User: The target is an EfeO-type cupredoxin-like domain-containing protein from Euryarchaeota, possibly a single domain of it, and the binder is a nanobody.

Target sequence: MTPDTAAAQAARSVTINIVAVDMAFDTDTITVPAGAEVTINLDNQDDSVPHNVSFYTDSSAARAIFIGDLITGPDKVTQTFTAPAEPGTYFFQCDVHPFMSGAFIVE

Starting nanobody: QVQLVESGGGLVQAGGSLRLSCAASGFAIRNYLMAWYRQAPGKEREWVAAIDKRGDRKKYADSVKGRFTISRDNAKNTVYLQMNSLKPEDTAVYYCYVEIGGDYWGQGTQVTVSA

Predicted starting complex, target first:
């Protein structure tokens, strides 16, 4: 077991603020460091409309990295997950509105 | 009352083109994102294309990128889907969609693409 794994994990945290309004996210791209502890703050401003933010390995949405809670607006939720260890371009979407999507860049 | 009416479907040979229309009534489309979905026999309804309220941003499912074009004419309260280079796998009932305090769907228009 290498001694550096715990220290690297403790050094990386990122907070992402994302707004859902008018059936769209306010960004097409979320960028985080590899292996980071990611905090997602979703602000759903669409009254009476359910949204979530889920992260997948690609746009097929077949393999989940993190499936976010569905919240009905206006409402907010804070959720945390660990980003992939391998750098690359992944995918995020609202599961109930797949046109609300973008690139999840791990670098 | 919100109503969406699709038209323009039909039978077409592979490689051909069709243009679908979605005429909206009971609301002004200029205020809303509009989308097209489709449902093939034995499959779940899937998203095809979306266009934001100003027409500045258009998004497409990977399976139709480069072949289909969504557009809107706010003065005619109508949304269009231009479908080019059609394939048998595009065979489906096509639905127009809007969310206005709830989900609204049209009755659908059948598109059949023969080999």

What site does the nanobody cover?

Reply: The site is mostly loops, with a hydrophobic patch formed by target Met23, Val49, Pro98 and Phe99 and acidic groups that include target Asp22 and Asp28. All structures and outcomes here are computed predictions, and none comes from an assay. Residues are numbered sequentially along each chain, without an antibody numbering scheme.

User: Binder Asp103, in CDR3, has no stable contact with the target. What does D103E do?

Reply: The mutation is predicted to be neutral, so the starting design remains the incumbent, meaning the best design so far. Glutamate keeps the charge and adds a methylene group, but it finds no lasting partner either.

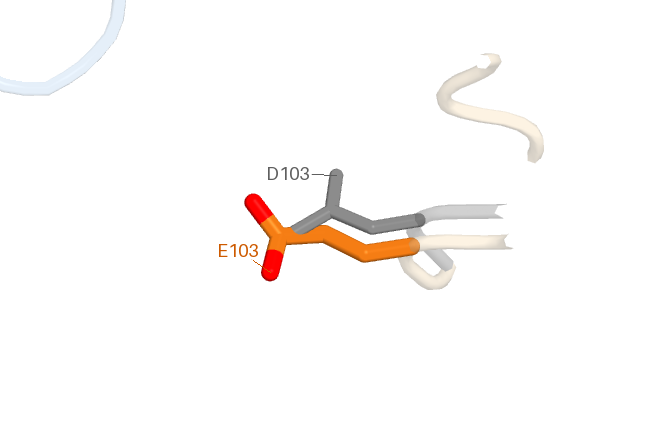
D103E is shown with the old side chain in gray and the new one in orange; target residues, blue in these close-ups, are too distant to appear here. These views use one predicted model apiece and draw its polar contacts as dashes; some don't hold up in repeat predictions, and the text doesn't count them.

User: Binder Ala50, in CDR2, rests against target Phe99. How does A50R fare?

Reply: It is predicted to weaken binding greatly and is dropped. The model cannot place this variant reliably on the target. A long, charged arginine probably does not fit where a methyl group meets an aromatic ring.

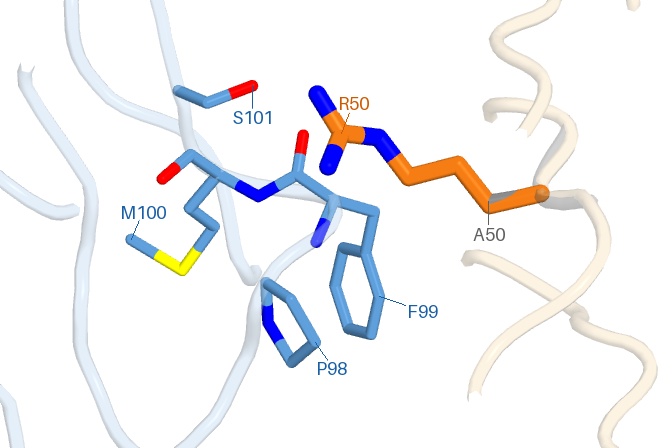
A50R is overlaid on the earlier pose beside target Pro98, Phe99, Met100 and Ser101.

User: What about A50K, at the same contact with target Phe99?

Reply: This variant is also far less likely to bind, by the model, and has no dependable pose. Lysine is slimmer than arginine but still long and charged, so both results suggest a snug, nonpolar space. Ala50 stays.

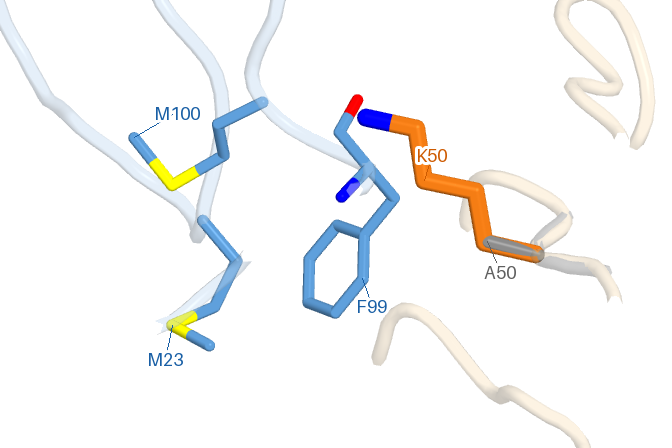
A50K is overlaid on the earlier pose beside target Met23, Phe99 and Met100.

User: Neither binder Ala28 in CDR1 nor Gly101 in CDR3 touches the target consistently. What happens with A28T+G101R?

Reply: The pair outperforms the incumbent in silico, and both mutations are carried forward. Thr28 makes no stable contact, while Arg101 forms a salt bridge with target Asp47 and lies against target Ser48, hydrogen bonding to it. Arginine suits that acidic, polar spot, but because the mutations arrive together, neither can take the credit.

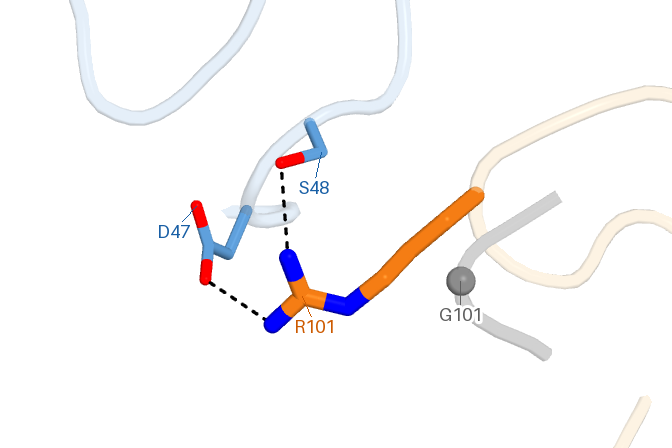
G101R is shown with target Asp47 and Ser48.

User: Binder Arg57, in CDR2, forms a salt bridge with target Asp28. What is the prediction for R57N?

Reply: It is predicted to be strongly deleterious, so Arg57 is retained. No convincing complex emerges. Asparagine is short and uncharged, and presumably cannot replace arginine as a partner for the carboxylate.

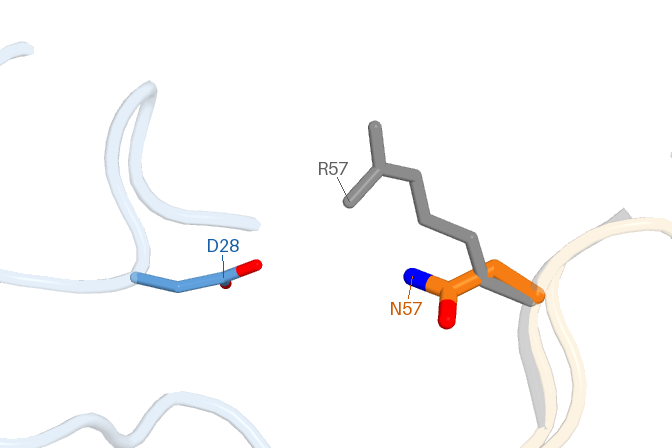
R57N is superimposed on the earlier pose near target Asp28.

User: Binder Asp103 still has no regular partner on the target. How does D103E do alongside A28T+G101R?

Reply: Here it is predicted to be beneficial, and the variant becomes the incumbent. Glu103 gains no stable contact, and binder Arg101 loses its hydrogen bond to target Ser48, so the contacts do not explain the gain. The earlier neutral result suggests that the effect may depend on the surrounding sequence.

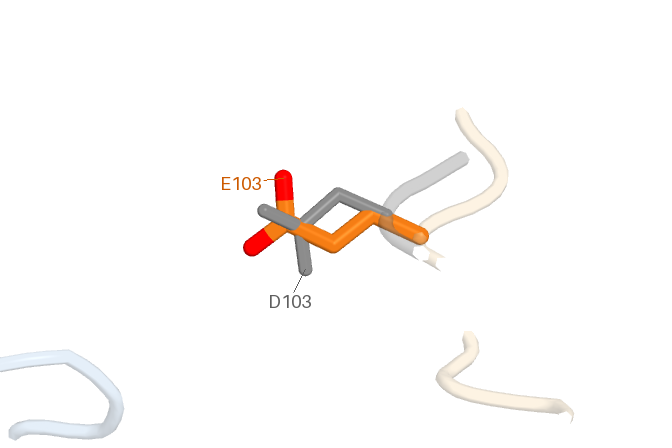
D103E is shown with no target residue near enough to draw.

User: Binder Leu33, in CDR1, lies against target Met23 and Phe99. What does L33V do?

Reply: The variant underperforms the incumbent in silico and is set aside. Valine still touches both residues, and binder Lys59 gains a hydrogen bond to target Ser101. The shorter, beta-branched side chain probably fills the hydrophobic patch less well, even with the same neighbors.

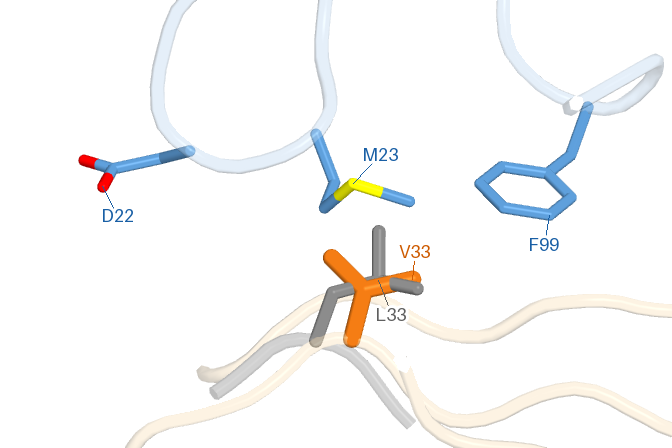
L33V is shown with target Asp22, Met23 and Phe99.

User: Binder Asp52 in CDR2 has no persistent contact, while Glu99 in CDR3 leans on target Met23 and Val49. What about D52N+E99V?

Reply: Together they are predicted to be very harmful, and the incumbent stands. Asn52 has no steady partner, and Val99 still meets target Met23 and Val49. Elsewhere, binder Tyr97 shifts from target Phe99 to His97, binder Lys59 settles against target Phe99, and binder Tyr37 hydrogen bonds to the backbone of target Val96. That rearrangement may be costly, but this variant alone cannot show which mutation is responsible.

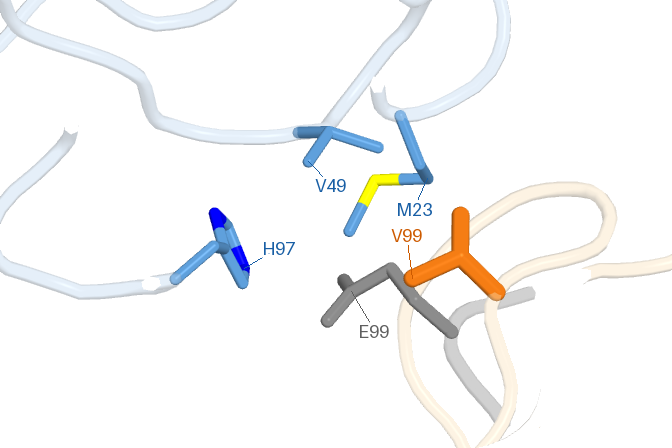
E99V is shown with target Met23, Val49 and His97.

User: And D52N alone, given that binder Asp52 makes no stable contact?

Reply: It is predicted to strengthen binding and joins the incumbent. Asn52 makes no stable contact either, so any explanation is tentative, but removing a negative charge may ease the approach to an acidic site. The result also points to E99V as the problem in the pair, alone or in combination with D52N. Hydrophobic neighbors do not guarantee that valine will do better than glutamate.

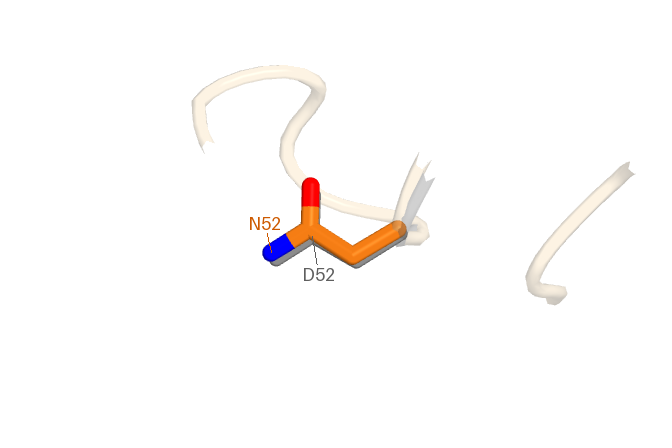
D52N is shown with no target residue within drawing distance.

User: Binder Arg101 pairs with target Asp47 and rests on Ser48. What happens on reverting it with R101G?

Reply: The reversion is predicted to be harmless but brings no gain, so the incumbent keeps Arg101. Glycine loses the salt bridge and only grazes target Ser48. The bridge apparently adds little in this background, perhaps because water competes for the charges, which is further reason not to credit the gain from A28T+G101R to arginine alone.

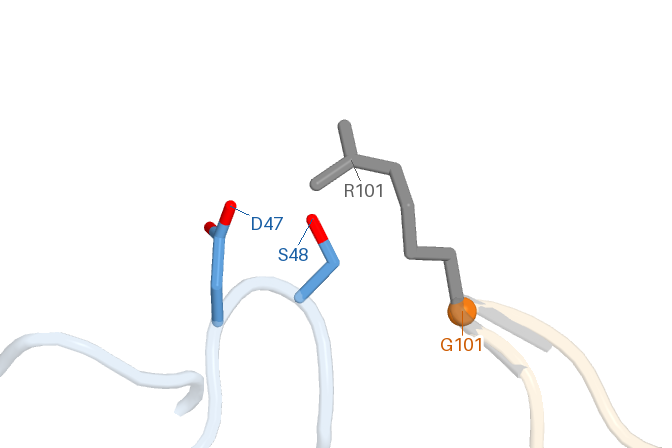
R101G is shown with target Asp47 and Ser48.

User: How does L33A fare, where the binder's leucine meets target Met23 and Phe99?

Reply: By the model, this variant is much less likely to bind, and Leu33 stays. Alanine reaches target Met23 but no longer Phe99, and binder Arg57 loses its salt bridge to target Asp28. Binder Tyr37 now touches target Phe99, binder Lys53 presses against target Asp22, and binder Glu99 hydrogen bonds to target His97, evidently without compensating. Taken with valine, this suggests that position 33 needs leucine's hydrophobic reach.

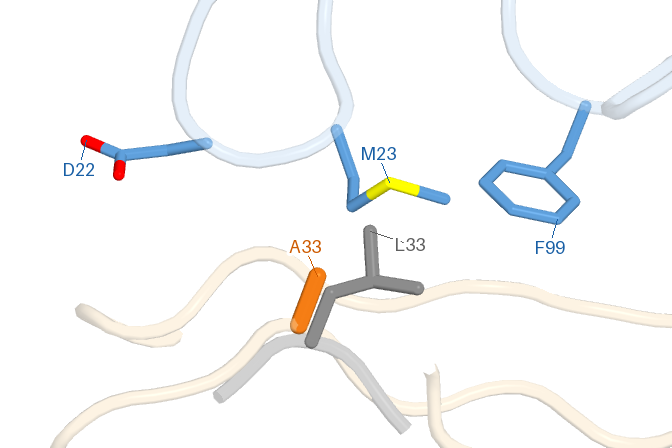
L33A is shown with target Asp22, Met23 and Phe99.

User: What does R57Q do to the binder, whose Arg57 pairs with target Asp28?

Reply: Weaker binding is predicted, so the incumbent is unchanged. Gln57 has no lasting contact with the target. Both neutral amides tried here do worse than arginine, which supports a role for the positive charge. The penalty is smaller than for asparagine, though the two variants have different backgrounds.

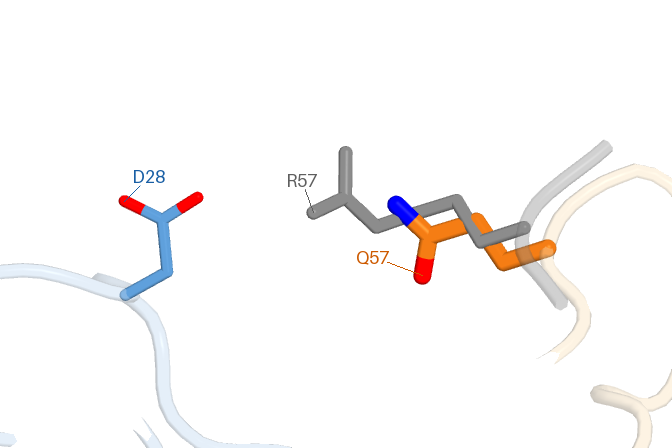
R57Q is shown with target Asp28.

User: Binder Tyr97, in CDR3, sits against target Phe99. What is the outcome of Y97E?

Reply: It underperforms by a wide margin in silico and is discarded. The model finds no trustworthy arrangement for the complex. The likely cost is losing an aromatic contact while putting a carboxylate beside a hydrophobic ring.

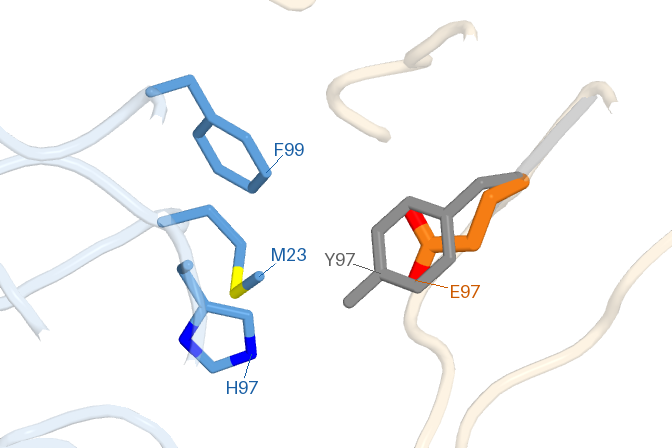
Y97E is overlaid on the earlier pose with target Met23, His97 and Phe99.

User: And Y97N, replacing that same ring beside target Phe99?

Reply: This mutation is predicted to be highly deleterious too and is not kept. Its placement on the target is again uncertain. Since asparagine is neutral, charge alone cannot explain both results, and the missing ring is a plausible common cause.

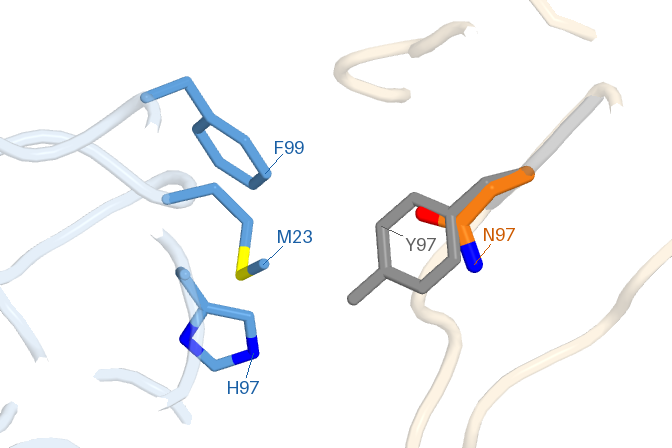
Y97N is overlaid on the earlier pose with target Met23, His97 and Phe99.

User: What about Y97I, at the tyrosine's contact with target Phe99?

Reply: Isoleucine is predicted to weaken binding sharply, leaving Tyr97 in place. This variant also lacks a reliable pose. Hydrophobicity alone seems insufficient, and all three replacements fit a need for tyrosine's size and flat shape, although its hydroxyl is not tested separately.

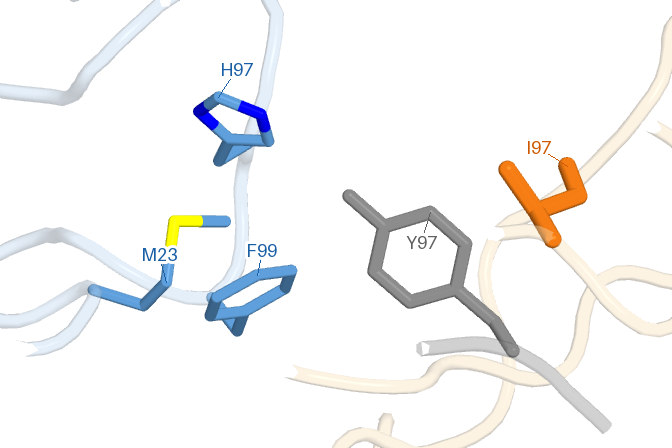
Y97I is shown with target Met23, His97 and Phe99.

User: Binder Lys53, in CDR2, forms a salt bridge with target Asp22. What does K53N do?

Reply: The model makes this variant far less likely to bind, so Lys53 stays. No well-defined complex is predicted. Asparagine lacks lysine's charge and length, which probably leaves target Asp22 without its partner.

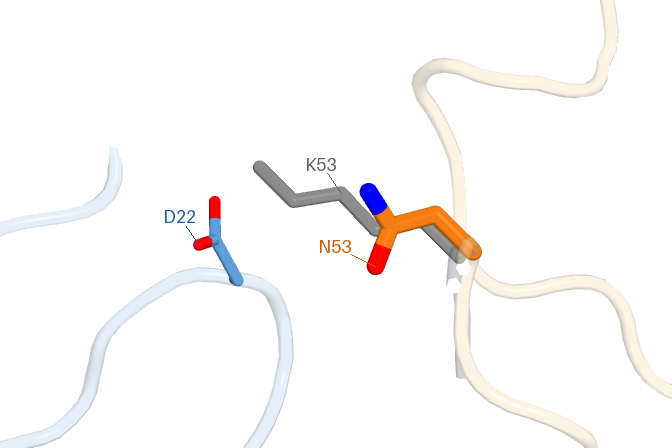
K53N is superimposed on the earlier pose near target Asp22.

User: Which design is best overall?

Reply: The best carries A28T+D52N+G101R+D103E. It far outperforms the starting nanobody in silico, and its interface is predicted with moderate confidence.

Final nanobody: QVQLVESGGGLVQAGGSLRLSCAASGFTIRNYLMAWYRQAPGKEREWVAAINKRGDRKKYADSVKGRFTISRDNAKNTVYLQMNSLKPEDTAVYYCYVEIRGEYWGQGTQVTVSA

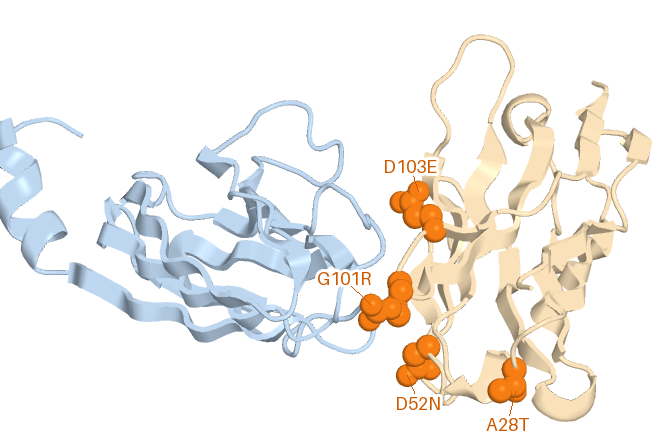
The whole final complex is shown with the target in pale blue, the binder in pale orange and the side chains that differ from the start as orange spheres.

User: What does this target want from a binder?

Reply: The predictions favor a close fit around target Phe99 and Met23, with a small side chain at binder position 50, leucine's bulk at 33 and tyrosine's ring at 97. They also favor long, positive side chains at binder positions 53 and 57, facing target Asp22 and Asp28. The bridge from binder Arg101 to target Asp47 appears dispensable, while binder Asn52 and Glu103 are favored in this background without stable contacts.

The framework contacts are untested: binder Trp47 lies against target Pro98 and Phe99, binder Lys59 engages target Asp28 and the Ser101 backbone, and binder Asp62 hydrogen bonds to target Ser59.

On the binder, the predictions argue against long, charged residues at 50, shrinking Leu33, removing the ring at 97, neutralizing Lys53 or Arg57, and probably replacing Glu99 with valine.